# Editing a minibinder against the DNA-binding protein Tfx

The target is the DNA-binding protein Tfx from Methanothrix.

Target sequence: MTGRPLSRSSFLTERQVQVLKMRIAGCSQEEIARQLGTTRANVAILEKRARQNIERARTTVQIWKEIQAPVAVVLPAGTDLFEIPARIFQEADARGVRIPLTSVDLVVQLREKAPHLFHKRVLERSTEVRVTLQGEVLVN

Starting binder, 81 residues: MNKEAVEFLERAAKDRAYYYYFFEFTEASLERNLSMALRLIKIFKEADVDLSEEAILRAYARNMPPEARKAFYEKAEKELS

Predicted starting complex, target first:
Amino acid sequence: MTGRPLSRSSFLTERQVQVLKMRIAGCSQEEIARQLGTTRANVAILEKRARQNIERARTTVQIWKEIQAPVAVVLPAGTDLFEIPARIFQEADARGVRIPLTSVDLVVQLREKAPHLFHKRVLERSTEVRVTLQGEVLVN
Amino acid sequence: MNKEAVEFLERAAKDRAYYYYFFEFTEASLERNLSMALRLIKIFKEADVDLSEEAILRAYARNMPPEARKAFYEKAEKELS
């Protein structure tokens, strides 16, 4: 983008982007402060705010994906892992939606994304599971 | 208990029309099938499912041509040894 920083289209300021780039490159906050002609304390504030902005943006995108997910199922505690795909496909069928995932994909994504929700093969608590048209499994 | 896991595995093997048949016979599809089989072996063990590693591997190898099947089992043996 000639003459325009990416920060104009994001929640990150030019200074915040610069600080993050230098941190990824391995610079300490003190080294960054020296390079930018400012204090280490100011660099720490810039970095903290930059990371908060990144987290807010990530959460915003996640919420949008959840709003757009056409398939949503609330699975009660005690639901067996191997029953879950059938419940998701049943909801998808009821909505006239095809999910680009197999039963194995669903089980694998759930166990890997949210292992803490299971004791052996059953859910320990009531869980909402959403599936996007692109095949991403989202758990609350 | 084993019945649900066996039915799940058999359905997964038939669901290839949804996803896995697009990748048959490529090195990428072989590696993908191996990765999924190994991940499922781990998951079944963690879920205390009484179904053998061989049964899971066999479900994934069922539709492979002989040459791909041989390579699949050799790679699986290496990873599980």

All structures and effects on binding described here come from computed models of the complex, and none is measured.

## Step 1: F8Y

F8Y, in the binder's first helix, scores below the starting design, which serves as the reference. The original phenylalanine lies against the target's F82, S103, V104 and V107, a largely nonpolar patch. Tyrosine adds only a hydroxyl, yet the variant cannot be placed on the target with confidence. The patch may have little room for that polar group, though without a reliable model this is conjecture. F8 stays.

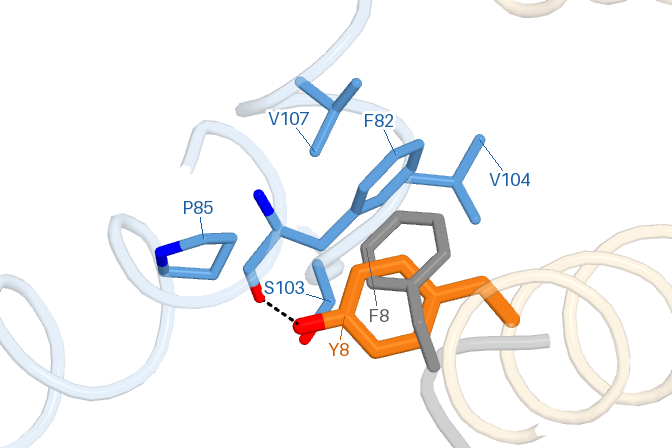
F8Y is shown beside the target's F82, P85, S103, V104 and V107, with the old side chain gray, the new one orange and the target's residues blue. The close-ups each come from a single predicted structure, whose polar contacts are dashed; the text counts only contacts that most of the models share.

## Step 2: M36L

Changing helix 2 by M36L brings a predicted gain. Leucine covers the same target residues as methionine, V104 and V108, and its shorter, less flexible side chain may settle against them more readily. Helix 1 also adjusts: F8 reaches the target's P85, E4 comes close to the target's acidic D80 and E83, and A12 leaves V104. The L36 design becomes the reference.

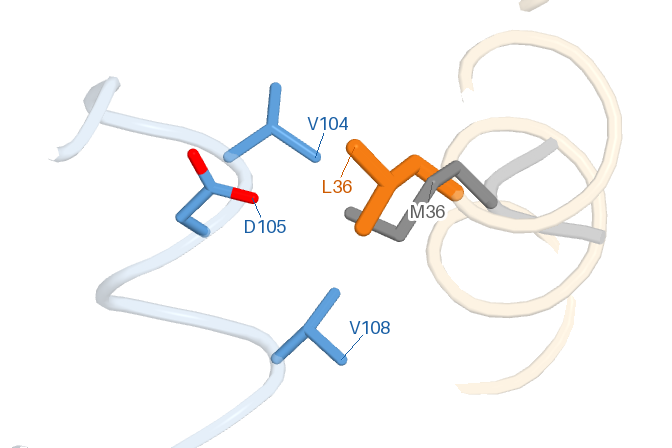
M36L with the target's V104, D105 and V108.

## Step 3: N2D and D15E

With N2D in the N-terminal loop and D15E in helix 1, the binder is predicted to bind more tightly. N2 only grazes the target's R121, whereas D2 forms a salt bridge with it, and the binder's E4 gives up its own bridge to that arginine. E15 keeps the aspartate's contact with the target's T102 and its hydrogen bonds to the backbone and side chain of S103, while lying more closely against that serine. This step cannot separate the two effects, and both edits are carried forward.

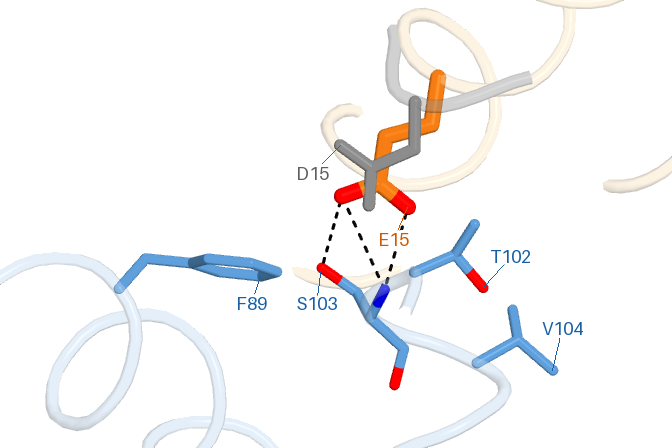
D15E with the target's F89, T102, S103 and V104.

## Step 4: R16Q, E46R and V49Y

Together, R16Q, E46R and V49Y score far below the reference. In helix 2, E46 pairs with the target's R111, so an arginine here turns attraction into likely repulsion. In the following loop, V49 rests on the target's F82, but the larger tyrosine leaves it and merely brushes R121. Q16, in helix 1, loses a marginal contact with the target's V104. The charge reversal and the lost packing are both plausible causes, and all three edits are dropped.

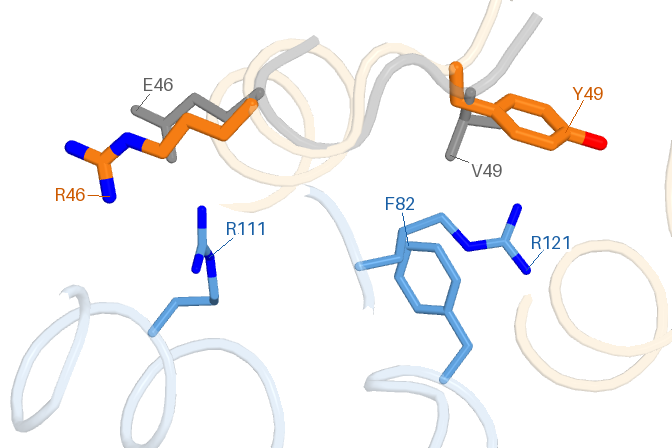
E46R and V49Y with the target's F82, R111 and R121.

## Step 5: D2E, F8D and E15L

A large predicted loss follows D2E, F8D and E15L, and the complex has no dependable model. D2E preserves the charge that pairs with the target's R121, but the other edits are drastic. F8D offers a carboxylate to the nonpolar patch around the target's F82, and E15L removes the group that hydrogen-bonds to S103. Either mismatch could be enough, and the reference is unchanged.

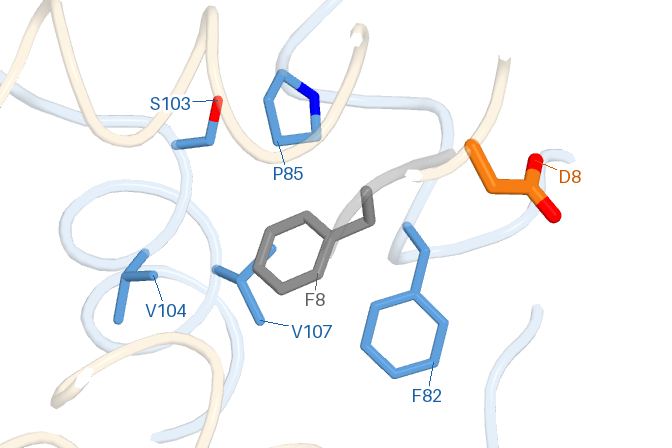
F8D, with the variant laid onto the earlier design's pose, beside the target's F82, P85, S103, V104 and V107.

## Step 6: E15D

Restoring aspartate through E15D scores about level with the reference. The shorter acid still touches the target's T102 and hydrogen-bonds to both the backbone and side chain of S103, so either length seems to serve. Since this variant retains D2, it also suggests that N2D, with its salt bridge to the target's R121, supplies most of the predicted gain in step 3. The reference keeps E15.

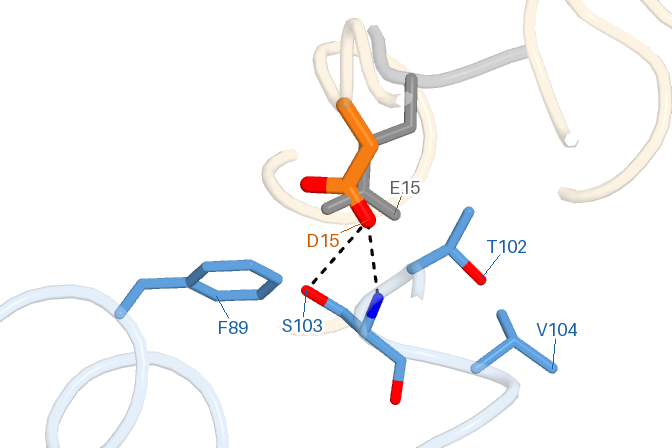
E15D with the target's F89, T102, S103 and V104.

## Step 7: E4L and I43M

The pair E4L and I43M is predicted to bind more weakly. In helix 1, leucine stays against the target's D80 and removes an awkward meeting of negative charges. In helix 2, methionine retains isoleucine's contacts with the target's V107, V108 and R111 but loses F82. That loss may outweigh any electrostatic relief, although neither edit is tested alone. Neither is kept.

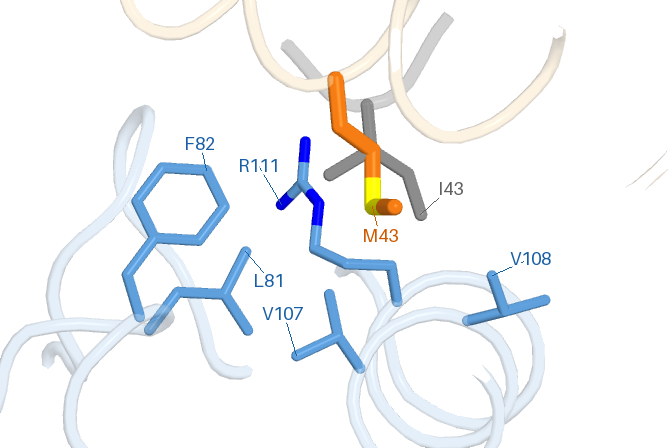
I43M with the target's L81, F82, V107, V108 and R111.

## Step 8: E15N

On its own, E15N gives a predicted loss. The asparagine holds no lasting contact with the target, so the hydrogen bonds to S103 and the packing on T102 disappear. Asparagine is almost the size of the aspartate tolerated in step 6, which points to chemistry over length. A charged carboxylate is a stronger acceptor than an amide, and probably suits the serine's backbone NH and hydroxyl better. E15 remains.

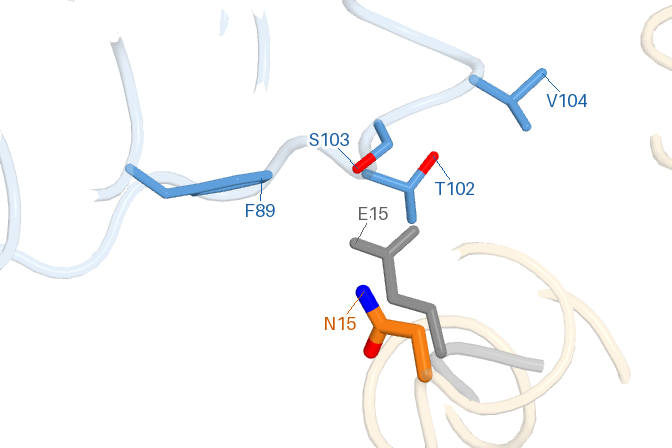
E15N with the target's F89, T102, S103 and V104.

## Step 9: D2S, E15K and D48E

The binder carrying D2S, E15K and D48E falls far below the reference in score, and its position on the target is uncertain. Serine cannot replace the salt bridge to the target's R121, and lysine puts a hydrogen-bond donor where S103 has been meeting an acceptor. D48E is milder, lengthening the loop acid that pairs with the target's K120. Losing the acids at positions 2 and 15 is the likelier explanation, and the set is discarded.

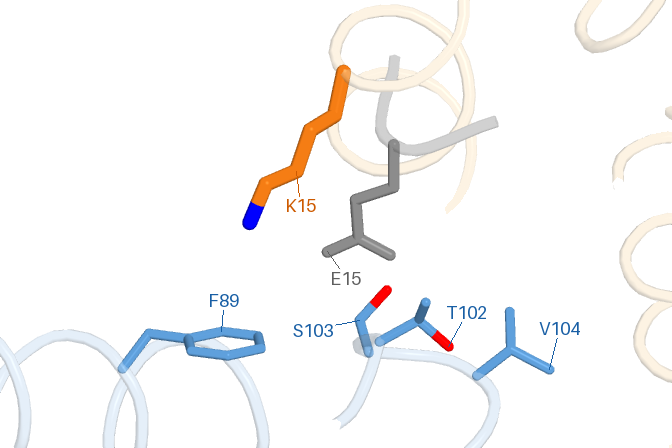
E15K with the target's F89, T102, S103 and V104.

## Step 10: R11L, K42R and I43V

Combining R11L, K42R and I43V scores above the reference. In helix 1, R11 touches the target's A86, whereas leucine lies against S103. In helix 2, the smaller V43 lets go of the target's V107 but holds F82, V108 and R111, and neither residue at position 42 makes a persistent contact. The binder's L40 also regains the target's V104, and L36 reaches D105. The helices may be seating more snugly, but no single edit can be credited. All three enter the new reference.

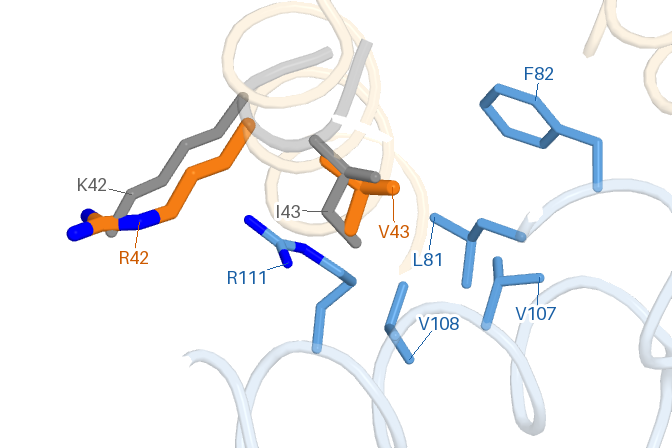
I43V and K42R with the target's L81, F82, V107, V108 and R111.

## Step 11: E15H and R16S

E15H with R16S is predicted to bind much more weakly. Histidine still touches the target's T102 but makes none of the glutamate's hydrogen bonds to S103. R16, which in the current reference hydrogen-bonds to T102, gives way to a serine that has no stable partner. This part of helix 1 thus loses its polar attachments, in keeping with the apparent preference for an acid at position 15. Both edits are dropped.

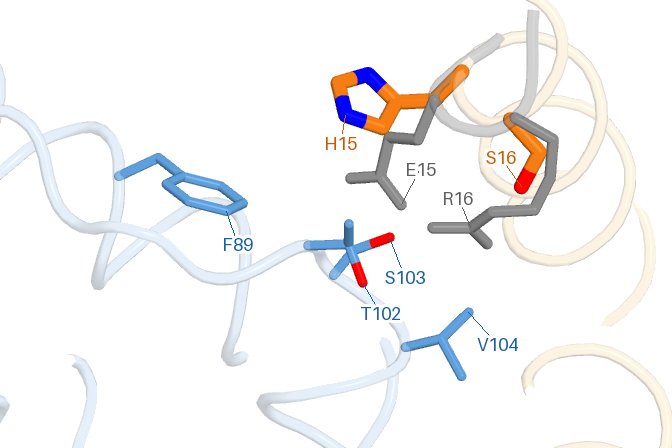
E15H and R16S with the target's F89, T102, S103 and V104.

## Step 12: E4K

The charge reversal E4K leaves the score essentially unchanged. E4 sits close to the target's D80 and E83, both negative like itself, and lysine touches the same pair while forming a salt bridge with E83. The bridge may be worth little because water screens it, or it may be offset as the binder's V43 slips off the target's F82. A better-looking charge pair need not improve the prediction, and E4 stays.

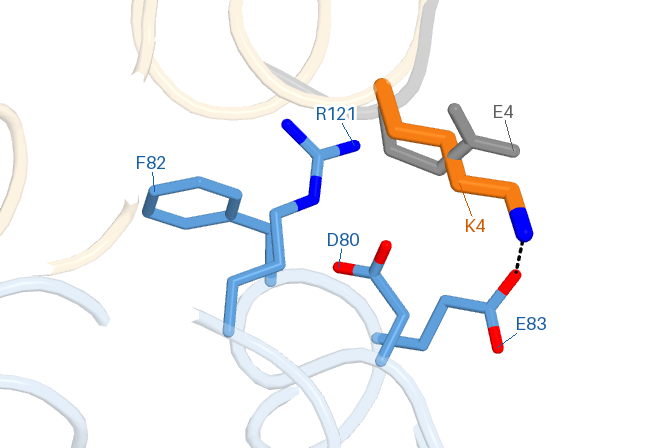
E4K with the target's D80, F82, E83 and R121.

## Step 13: Y60Q

In helix 3, Y60Q causes a large predicted loss. The tyrosine rests on the target's V104, which glutamine hardly reaches, and the binder's E4 also moves away from the target's D80. The ring probably completes the nonpolar surface around V104, and it may support the binder's own helical bundle as well. Y60 is retained.

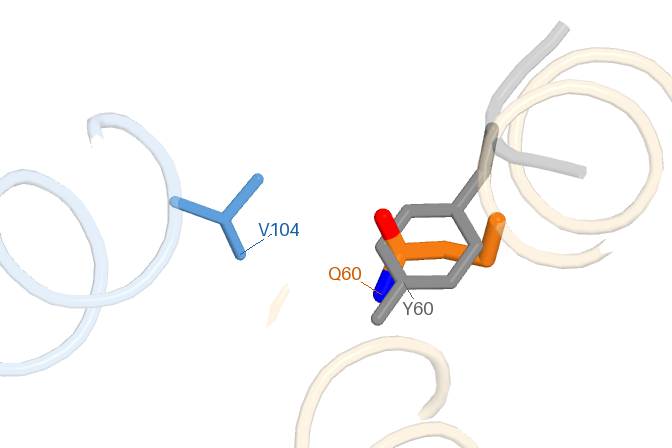
Y60Q with the target's V104.

## Step 14: F8M

F8M scores far below the reference. Methionine still meets the target's F82, S103, V104 and V107 and loses only P85, a change that seems too small to explain the result. A flexible chain can touch much the same neighbors as a flat, rigid ring without filling the space as well. The site appears to select for shape as well as nonpolar character, and F8 stays.

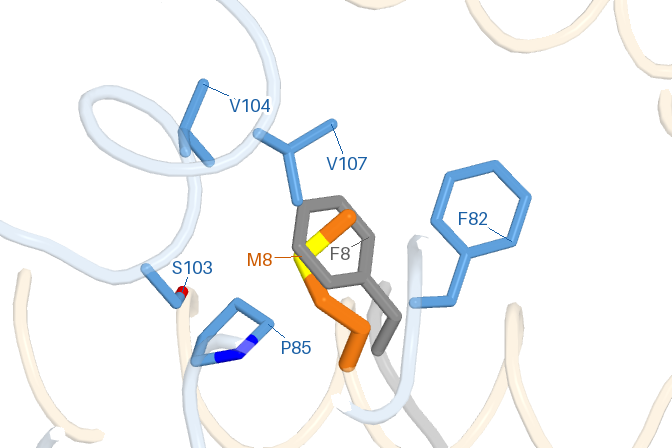
F8M with the target's F82, P85, S103, V104 and V107.

## Step 15: F8Y and L40F

Pairing F8Y with L40F produces a large predicted loss. Tyrosine hydrogen-bonds to the backbone and side chain of the target's S103 but gives up P85 and V104, and the binder's L11 loses its hold on S103. In helix 2, F40 keeps leucine's contact with V104 and adds V108. The new contacts evidently do not compensate. The result agrees with step 1, although the bulk of F40 may contribute, and neither edit is kept.

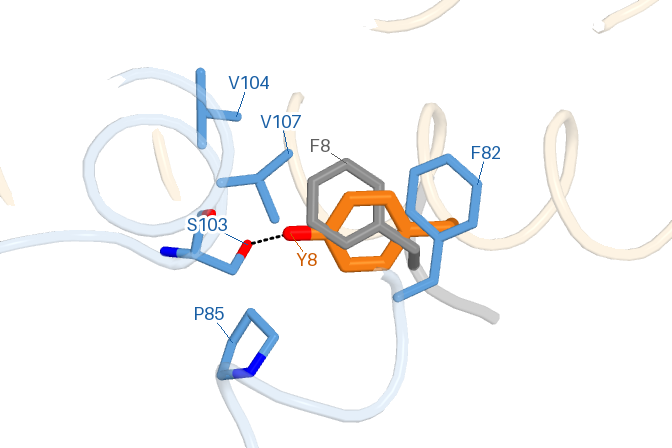
F8Y with the target's F82, P85, S103, V104 and V107.

## Step 16: L36F

With L36F, the binder is predicted to bind far more weakly. Leucine lies on the target's V104 and D105, while phenylalanine keeps V104 and trades D105 for T102. Elsewhere, the binder's V43 loses the target's V108, and Y60 loses V104. The ring seems too bulky for a place that accommodates methionine and favors leucine, and it may push neighboring side chains off the target. L36 remains.

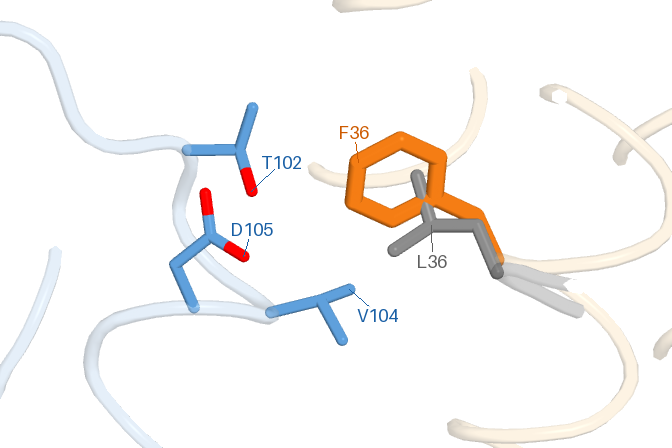
L36F, with the old binder laid onto the new pose, beside the target's T102, V104 and D105.

## Step 17: R39M and E46Q

R39M and E46Q, both in helix 2, together score below the reference. R39 lies across the target's V108 and forms a salt bridge with E112, whereas methionine contacts V104 instead. Q46 has only a faint contact with the target's R111, the glutamate's salt-bridge partner. Between the edits, V43 loses V108 and R111. The charge pairs probably help hold this helix in register, though their separate worth is unknown. Both original residues stay.

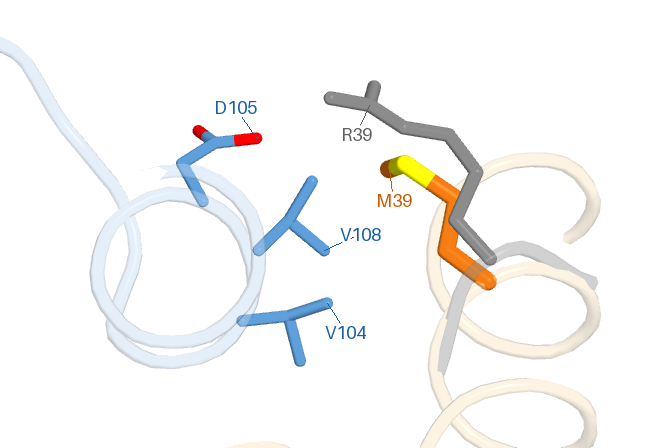
R39M, with the old binder laid onto the new pose, beside the target's V104, D105 and V108.

## Step 18: D48M and V49K

The loop edits D48M and V49K bring a steep predicted loss. Methionine abandons the aspartate's salt bridge with the target's K120 and only skims F82 and R121. Lysine loses the valine's packing on F82 and finds no regular partner. The loop also turns from negative to positive near the target's basic K120 and R121, which probably adds to the cost. The edits are dropped.

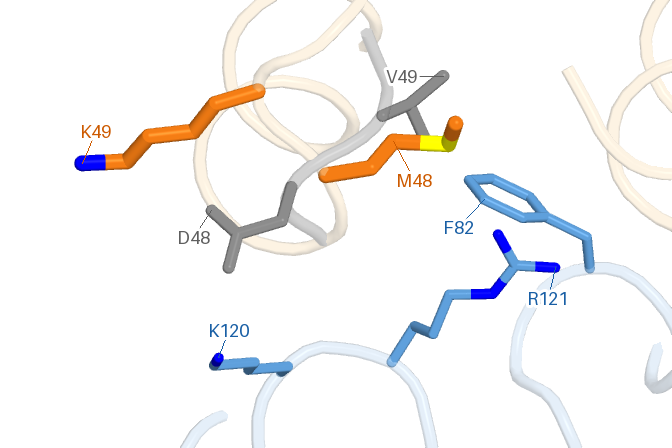
D48M and V49K with the target's F82, K120 and R121.

## Step 19: A12V

A12V, in helix 1, is predicted to weaken binding. Alanine scarcely meets the target's S103 and V104, and valine does pack against V104. However, the binder's E15 loses its packing on the target's T102, and E4 its packing on D80 and E83. The branched side chain may wedge the helix outward, and valine is also less suited to helices than alanine. A12 stays.

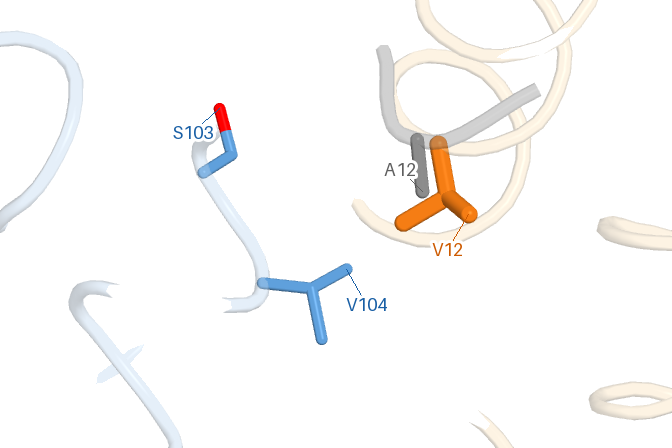
A12V with the target's S103 and V104.

## The final design

The best design overall is the reference from step 10, carrying N2D, R11L, D15E, M36L, K42R and I43V. It scores far above the starting binder, and its interface is predicted with confidence.

Final sequence: MDKEAVEFLELAAKERAYYYYFFEFTEASLERNLSLALRLIRVFKEADVDLSEEAILRAYARNMPPEARKAFYEKAEKELS

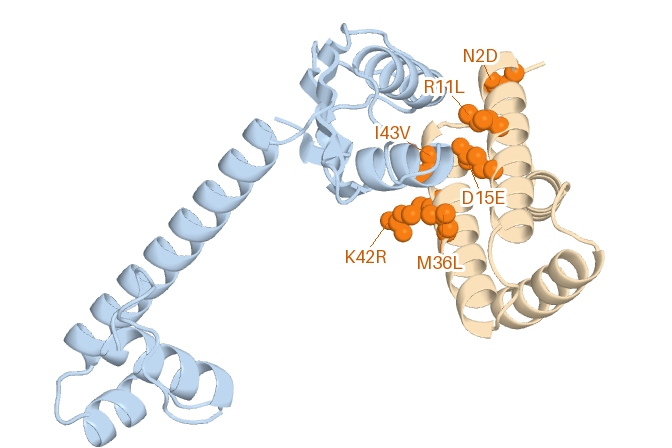
The whole final complex, with the target pale blue, the binder pale orange and the side chains that differ from the start as orange spheres.

## What Tfx asks of a binder

The predictions favor closely fitted nonpolar side chains over the target's F82, V104, V107 and V108. The clearest preferences in the binder are phenylalanine at position 8, leucine at 36, tyrosine at 60 and a small alanine at 12. L11, L40, V43, F44 and V49 extend this surface, though none is tested alone.

Around that center, the models favor an acid at binder position 15, either glutamate or aspartate, to accept hydrogen bonds from the target's S103, with the binder's R16 bonding to T102 alongside. They also favor D2 opposite the target's R121. Evidence from combined edits supports keeping the binder's E46, D48 and R39 opposite the target's R111, K120 and E112, respectively. Position 4 accepts either charge.

The changes to avoid, on these predictions, are a polar or flexible replacement for F8, extra bulk at 12 or 36, glutamine in place of the ring at 60, and loss of the carboxylate at 15 or of the complementary charges around the rim. An added contact is a poor guide by itself, since it can come at the expense of the fit elsewhere.